# Side-chain choices in a minibinder against a SegE-like GIY-YIG protein

The starting design was a 92-residue minibinder that laid a helix and a strand against a putative SegE-like GIY-YIG endonuclease from Enterobacteriaceae. None of these binders was made or assayed, so all structures and binding effects are predictions.

Target sequence: MVDWLYSPDWSEDDITCGRYAGFVYVFFFPDTEEKYIGVKQIYKGIKDAKKIKESSIENGWREYKTSSKRVQDMIDSGMNYTRTILWAFPTMTEANYAEAMLIMIHSLDYNILNMAMMSKCRLPKGEQQRKMRGIIQTIEGWLN

Starting binder: GIEELVEELRGRKFKSVLELLDFILSRLVDDDDVTDVIFIFPVLSEDGRPLKIIFIFNDGDLIIVLDIHPNPDSPDPNSIIVTRVVEFKKDN

Here is the predicted structure of the unmutated complex.
Amino acid sequence: MVDWLYSPDWSEDDITCGRYAGFVYVFFFPDTEEKYIGVKQIYKGIKDAKKIKESSIENGWREYKTSSKRVQDMIDSGMNYTRTILWAFPTMTEANYAEAMLIMIHSLDYNILNMAMMSKCRLPKGEQQRKMRGIIQTIEGWLN
Amino acid sequence: GIEELVEELRGRKFKSVLELLDFILSRLVDDDDVTDVIFIFPVLSEDGRPLKIIFIFNDGDLIIVLDIHPNPDSPDPNSIIVTRVVEFKKDN
């Protein structure tokens, strides 16, 4: 299993510092240029970083291969790949929204591995909507 | 409101899916009648079938389905057109 890469200004210490409940990520297969966008909850049963405690248990994010059987099979077959943490969020509501936005934005790309998804997301309102839009645009700059 | 949004979307072209999403979501942020939304992101087709985005408002009171295609009249591969908008309302 390859190590996680991190987008600019992010590090492993950021993921475990207690400020974040989940992150969005991308798996990239350089030989085929295929990509898979996903989301991962950092701690078991914790959807809001305000509820993180010293006793909280990590949700297997360090060795995570995605929920996609196709991506798991590609990795297990020995394809070269990278995996990058793009952005971490204080709540899973925000992380799920970011995942849904990124998948929709890339849904027409010939090299997208994501398939049908149902994503129940609360709409961010007011200033939070503008903040989330800015984050999505920043991530898009890294992915393009 | 929402009814105006539906009419403005039909046949409308955007430079990208991001621009489409910005257009829709900026209108929902400002609409006092919209409190929640659920994205349903249905099957993506590899064989050129349209992308479908389903918005469910106010716990199912209103459902809007969009069909999205690459814009055939644009050399920009990111350019899209909204080819269909279907609206379902729950009457009370």

The binder's helix 2 rested on a hydrophobic patch formed by target Tyr97, Met101, Met104 and Ile105. Its strand 2 paired with the target strand running from Ala116 to Arg122, through backbone hydrogen bonds from Phe39 to target Ser119 and from Phe41 to target Met117. Each candidate was built on the best design so far, the baseline, and compared with it. All mutations were in the binder.

## The helix face and the paired strand

Leu21Lys was predicted to impair binding severely. Leu21, on helix 2, had lain against target Met101 and Met104, and with lysine there the binder could not be placed reliably. Burying a charge between methionines was the likely cost.

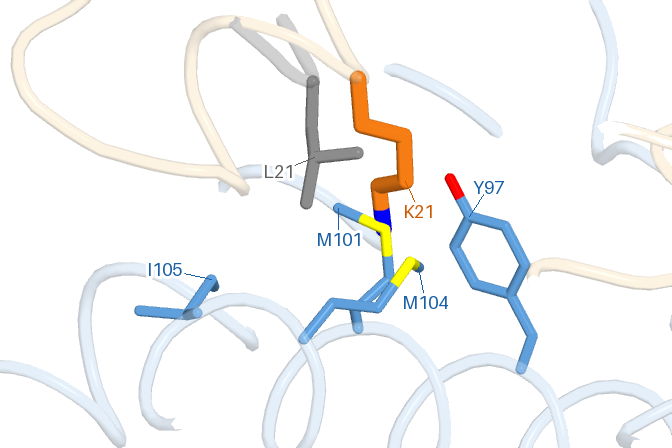
Leu21Lys overlaid on the earlier pose near target Met101 and Met104, with the old side chain gray, the new one orange and target residues blue. These views use one predicted model apiece and draw its polar contacts as dashes; a bond that most other predictions lack is treated as absent in the text.

Leu18Lys, Ile38Asp and Leu44Val together scored far below the baseline. The original residues had touched target Ile105, Lys120 and Met115, respectively, and the candidate had no dependable pose. Lost hydrophobic contact on both helix and strand was a plausible cause, though no single mutation could be blamed.

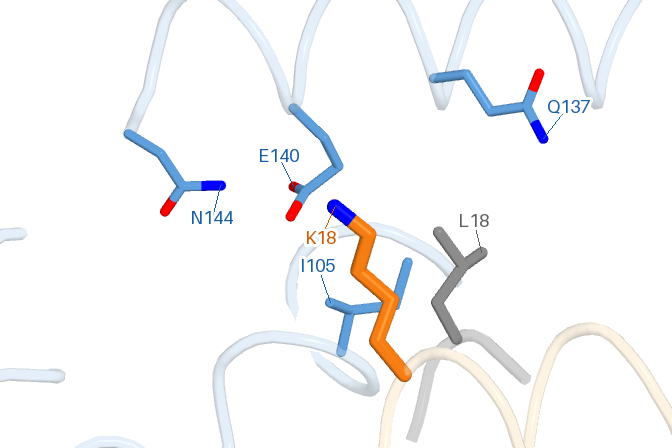
Leu18Lys with target Ile105, Gln137 and Glu140.

Val37Leu was predicted to improve binding and became the baseline. On strand 2, valine had contacted target Leu123. Leucine kept that contact, reached target Met104 and Cys121, and formed a backbone hydrogen bond with Cys121. The longer side chain probably filled the space better and helped seat the strand. Farther along, binder Phe41 picked up target Ala116, while Leu44 let go of target Met115.

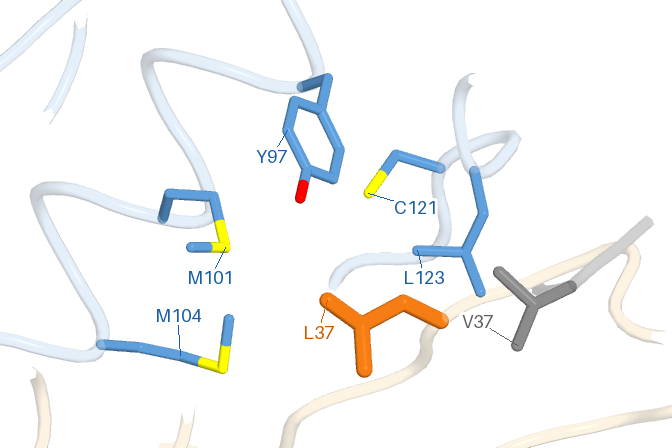
Val37Leu with target Met104, Cys121 and Leu123, the old binder overlaid on the new pose.

Asp22Leu gave a large predicted loss. Asp22, on helix 2, had formed a salt bridge with target Arg133, and no convincing complex emerged without it. Leucine could not complement the arginine's charge, which suggested that this edge of the patch needed a polar partner.

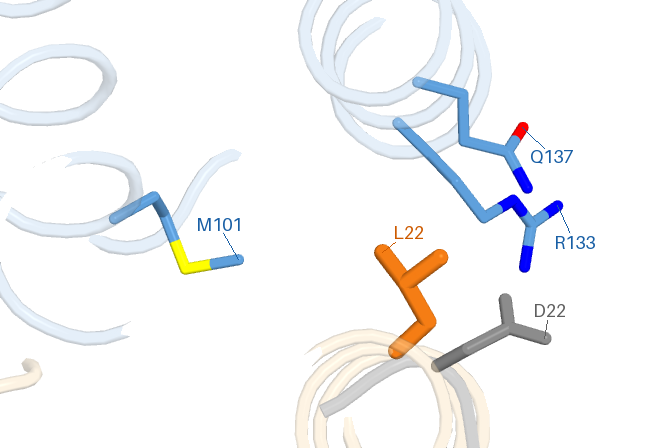
Asp22Leu with target Met101, Arg133 and Gln137.

Leu21Ile, Leu25Lys and Phe39His were expected to reduce affinity sharply. Both leucines had covered target Met101, while Phe39 had sat among target Ala100, Ile103, Met104 and Ser119. The binding mode became uncertain, perhaps because a charge and a polar ring had entered a largely hydrophobic region.

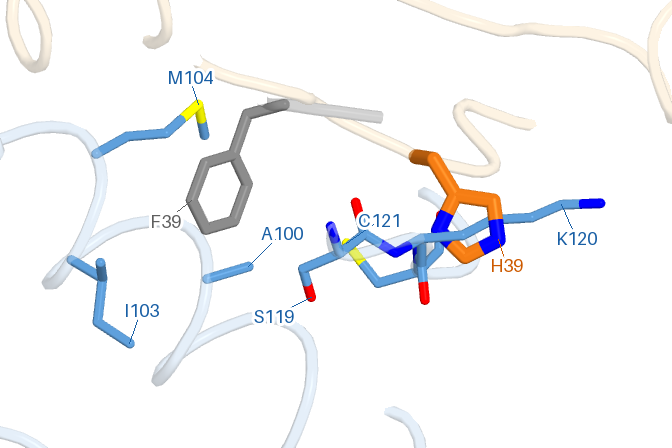
Phe39His overlaid on the earlier pose, with target Ala100, Ile103, Met104 and Ser119.

The candidate with Val17Tyr, Val29Tyr and Ile40Trp scored far below the baseline. Val17 had met target Ile105, Val29 target Gly126 and Gln129, and Ile40 target Met118. The aromatic replacements may have been too bulky, but there was no trustworthy pose in which to check.

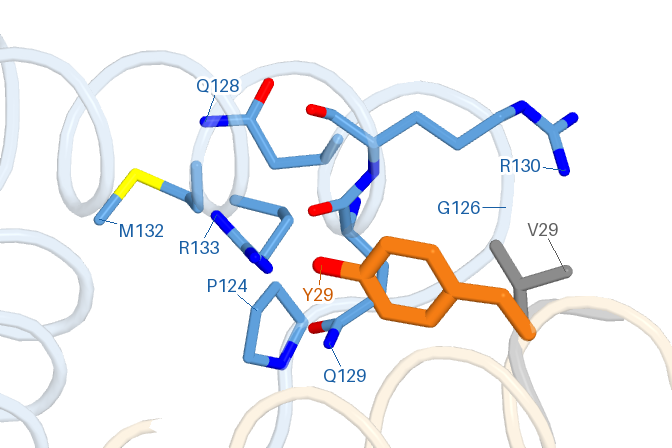
Val29Tyr overlaid on the earlier pose, with target Gly126 and Gln129.

Combining Val29Thr, Asp36Ile and Phe41Tyr reduced predicted binding. The binder shifted: Thr29 only grazed target Lys125, and loop residue 36 moved from target Lys120 to Met104. Tyr41 had no stable partner, where Phe41 had bonded to the backbone of target Met117, and Leu37 lost its bond to target Cys121. A new salt bridge from binder Asp33 to target Arg122 apparently did not make up for the disrupted strand pairing.

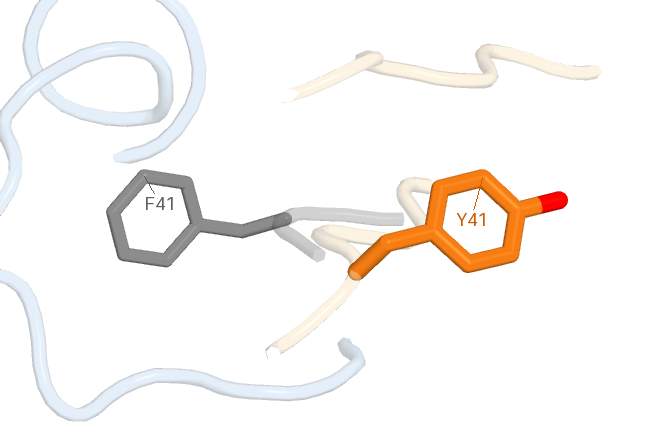
Phe41Tyr with the old binder overlaid on the new pose and no target residue near enough to draw.

Phe41Tyr, Leu51Ala and Phe55Met produced a predicted loss. Here Tyr41 kept the backbone bond to target Met117 and lay against Ile103 and Met104. On strand 3, Ala51 only brushed target Leu108, and Met55 lacked the contact Phe55 had made with target Leu123. Weaker support from that strand may have contributed.

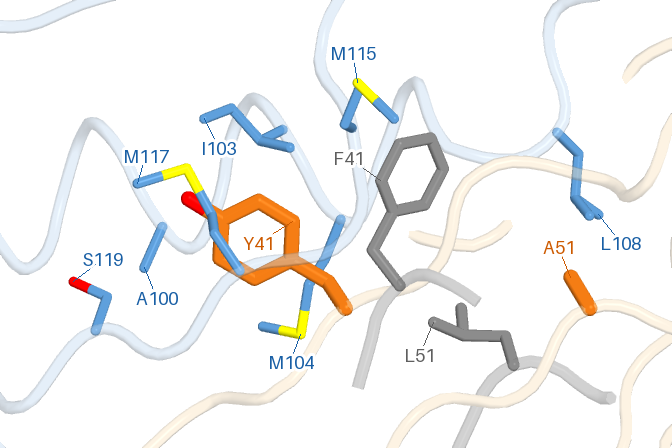
Phe41Tyr and Leu51Ala with target Ile103, Met104, Leu108 and Met117.

Val17Pro, Val29His and Asp30Asn were predicted to impair binding heavily. The valines had touched target Ile105 and Gln129 from opposite ends of helix 2, whereas Asp30 had no lasting contact. The candidate found no reliable placement. Proline may have disturbed the helix, or histidine may have fitted poorly.

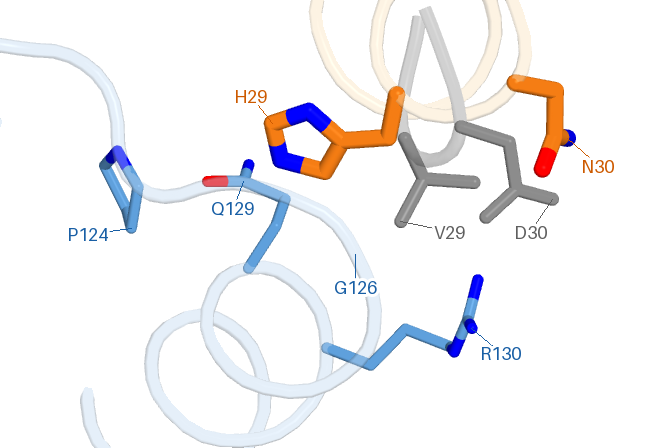
Val29His and Asp30Asn overlaid on the earlier pose, with target Gly126, Gln129 and Arg130.

## Around target Leu108 and along the helix

Phe41Tyr, Pro42Ala and Pro70Arg were expected to enhance affinity, and all were carried forward. On strand 4, Pro70 had scarcely reached target Leu108, whereas Arg70 hydrogen-bonded to its backbone. Tyr41 settled against target Ile103 and Met104, and Ala42 skimmed Met117. Replacing Pro42 also freed a backbone NH, which generally suits a strand. Still, backbone bonds to target Met117 and Cys121 disappeared, so the contacts only partly explained the gain.

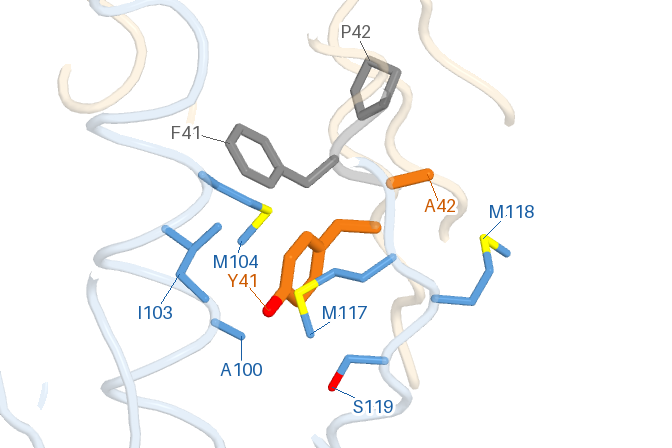
Phe41Tyr and Pro42Ala with target Ile103, Met104 and Met117, the old binder overlaid on the new pose.

Leu25Arg, Leu37Ile and Arg70Leu scored far below this new baseline. Leu25 had covered target Met101 and Leu123, but arginine turned toward the polar Lys125 and Gln129. Ile37 stayed on target Leu123 and added a backbone bond, while Leu70 traded the hydrogen bond to target Leu108 for nonpolar contact. Uncovering the hydrophobic patch was one likely cost.

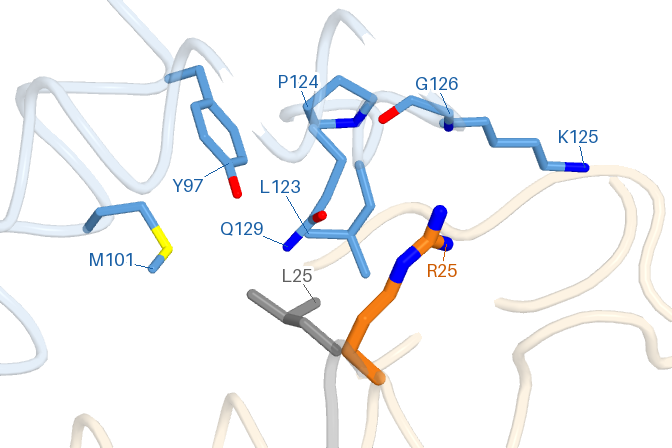
Leu25Arg with target Met101, Leu123, Lys125 and Gln129.

Leu21Met, Ser26Lys and Arg70Ala brought a large predicted loss. Met21 retained target Met101 and Met104, Lys26 came just within reach of target Arg133, and Ala70 lost hold of target Leu108. Repulsion between like charges and the missing loop contact could both have mattered.

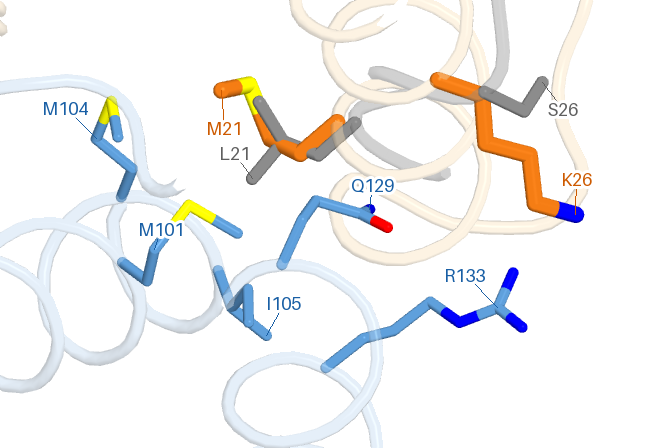
Leu21Met and Ser26Lys with target Met101, Met104 and Arg133.

Leu18Tyr, Pro50Ser and Arg70Val brought a large predicted gain and became the baseline. Tyr18 kept leucine's contact with target Ile105 and extended to Ile136 and Glu140, a mixed surface that plausibly suited a ring with a polar tip. Val70 rested against target Leu108 in place of arginine's hydrogen bond, and Ser50 lightly touched the same residue.

The strand pairing also differed. Binder Asp36 gained a backbone bond to target Leu123, and Leu37 moved from Leu123 to target Lys120 and Arg122. Binder residues 38, 40, 42 and 44 now bonded to target Cys121, Ser119, Met117 and Met115, a register offset by one from the start. This longer pairing may have mattered as much as any one side chain.

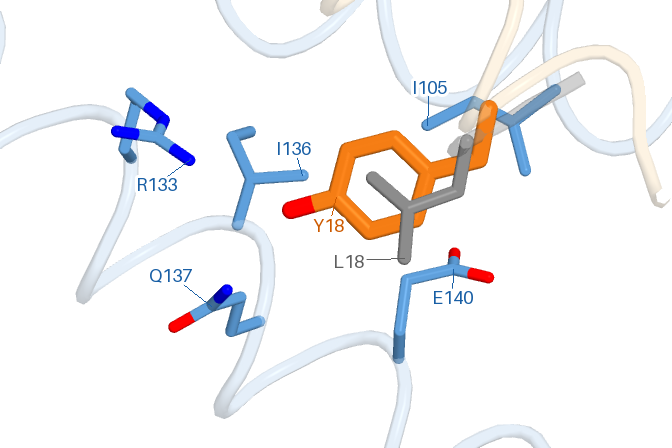
Leu18Tyr with target Ile105, Ile136 and Glu140.

## Strand 2 and its flanking loops

With Leu37Phe, Ala42Lys and Leu51Tyr, predicted binding was greatly reduced. The pose moved, and Phe37 faced target Tyr97, Cys121 and Leu123 instead of Lys120 and Arg122. Although new backbone bonds formed, those from binder positions 36, 38 and 42 were lost, and Tyr51 kept target Leu108 but not Ser107. The rearranged pairing seemed a poor exchange.

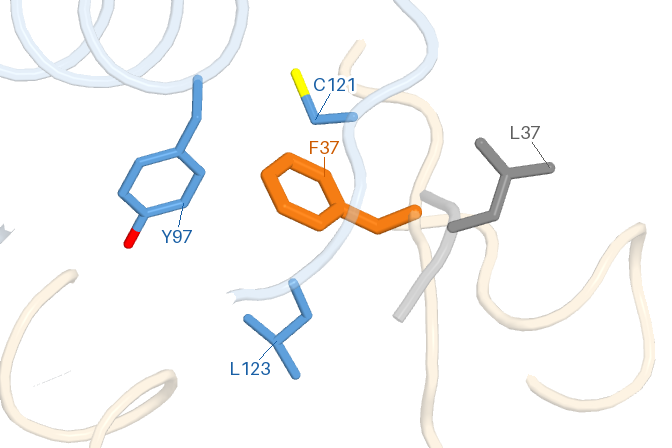
Leu37Phe with target Tyr97, Cys121 and Leu123, the old binder overlaid on the new pose.

Phe39Thr, Leu44Tyr and Ser50Tyr scored below the baseline. Position 39 switched from target Lys120 to Met118, and Tyr50 remained marginal. Where Leu44 had held only target Met115, tyrosine also reached Ile103, Ser107, Asn114 and Ala116. However, binder Leu21 lost target Met101, and Leu37 lost Lys120 and Arg122, so the local additions may have come at the expense of packing elsewhere.

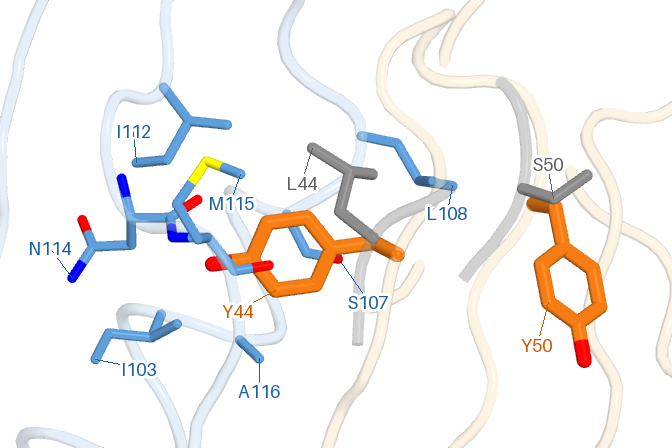
Leu44Tyr and Ser50Tyr with target Ser107, Leu108, Asn114 and Met115.

Ile38Glu, Gly48Glu and Val70Phe were expected to reduce affinity substantially. Glu38 preserved the backbone bond to target Cys121 but lost isoleucine's packing against Cys121 and Leu123, and binder Asp36 lost its backbone bond. Glu48 found no steady partner, while Phe70 stayed on target Leu108. A carboxylate at the hydrophobic position 38 was the most obvious suspect.

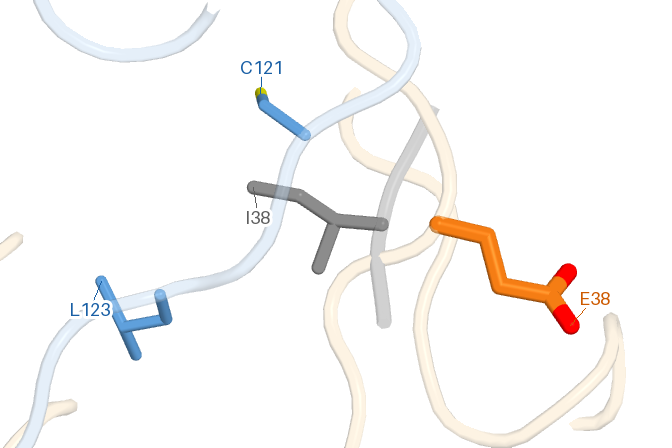
Ile38Glu with target Cys121 and Leu123.

Tyr18Lys, Tyr41Phe and Gly48Lys left predicted binding essentially unchanged, and the baseline stayed. Lys18 kept target Ile105 but gave up Ile136 and Glu140, and the salt bridge from binder Asp22 disappeared. Either ring at position 41 touched target Met118. Loop residue Lys48 spread across target Leu108, Asp109, Tyr110 and Ile112, hydrogen-bonding to the Ile112 backbone. Gains at the loop may have offset losses at the helix.

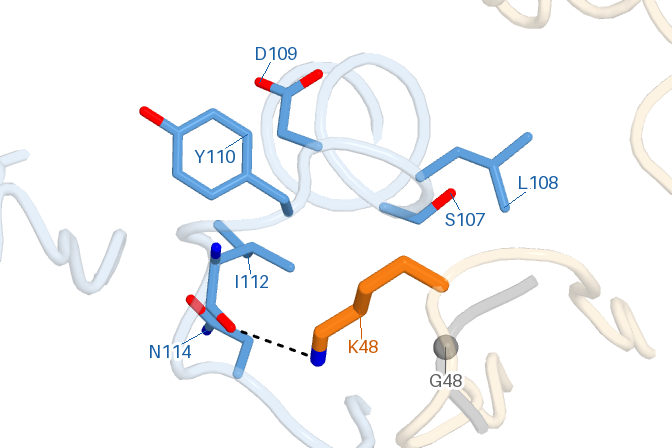
Gly48Lys with target Leu108, Asp109, Tyr110 and Ile112.

Asp36Asn, Val43Ile and Leu51Gly were predicted to impair binding markedly. Asn36 kept the backbone bond to target Leu123 and added a hydrogen bond to Lys125, though it lacked aspartate's complementary charge. Ile43 slipped off target Ala116, and Gly51 could not replace leucine's packing on target Ser107 and Leu108. Glycine may also have loosened strand 3.

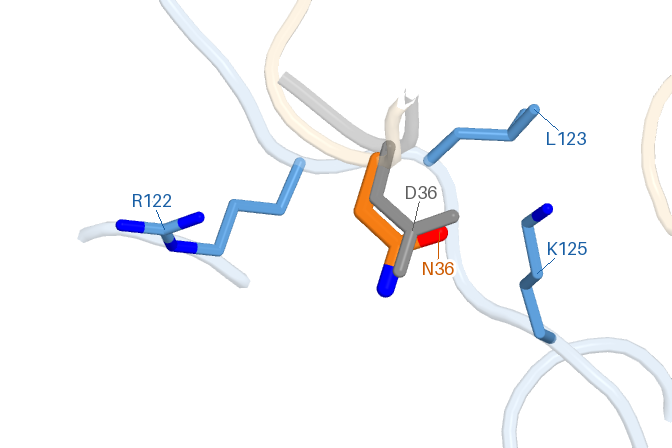
Asp36Asn with target Arg122, Leu123 and Lys125.

Phe39Ile scored about level with the baseline and was not kept. Isoleucine maintained the contact with target Lys120 and added Met118, suggesting that in this register the position did not need an aromatic ring.

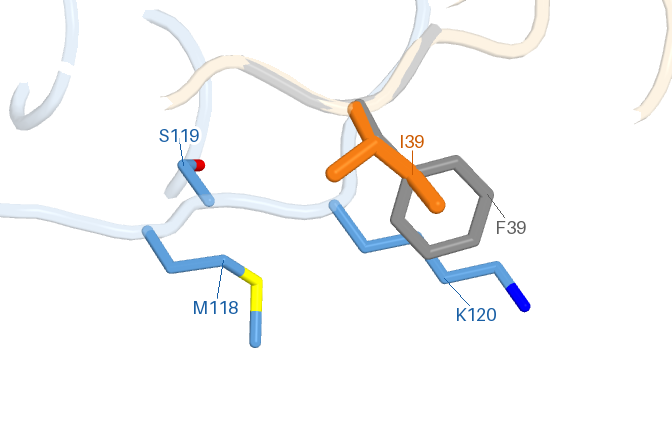
Phe39Ile with target Met118, Ser119 and Lys120.

## The interface as a whole

The best design carried Leu18Tyr, Val37Leu, Phe41Tyr, Pro42Ala, Pro50Ser and Pro70Val. Its predicted binding was far better than that of the start, and its interface was modelled with confidence.

Best binder: GIEELVEELRGRKFKSVYELLDFILSRLVDDDDVTDLIFIYAVLSEDGRSLKIIFIFNDGDLIIVLDIHVNPDSPDPNSIIVTRVVEFKKDN

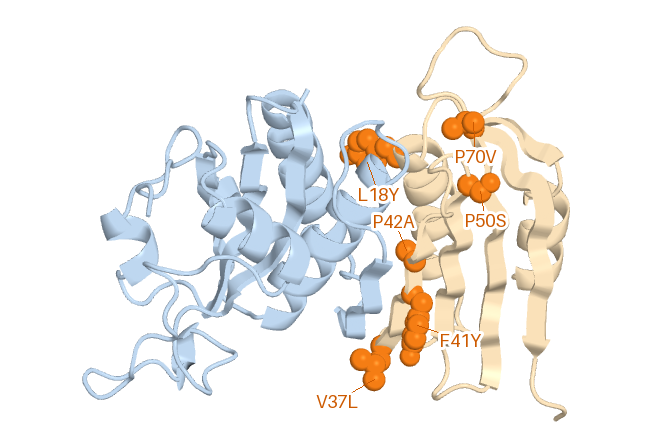
The whole final complex, with the target pale blue, the binder pale orange and side chains that differ from the start as orange spheres.

On helix 2, the predictions favored hydrophobic Val17, Leu21 and Leu25 over target Tyr97, Met101, Met104 and Ile105, bordered by Asp22 opposite target Arg133. Tyr18 extended this face, although its contribution was never isolated.

Along strand 2, they favored continuous backbone pairing with target residues 115 to 123, with Ile38 and Ile40 covering target Leu123, Cys121 and Met104, and a small alanine at 42. Leucine at 37 was the only individually demonstrated predicted gain, while position 39 accepted phenylalanine or isoleucine. Beside the strand, nonpolar Leu51 and Val70 covered target Leu108, and Ile53 met target Met104.

The predictions argued most directly against lysine at binder position 21 and leucine at 22. Evidence from combined mutations also cautioned against charges at 25, 38 or 42, bulky rings at 29, and trimming Leu51 to alanine or glycine. Extra local contacts generally brought no predicted benefit when helix packing or strand pairing suffered in return.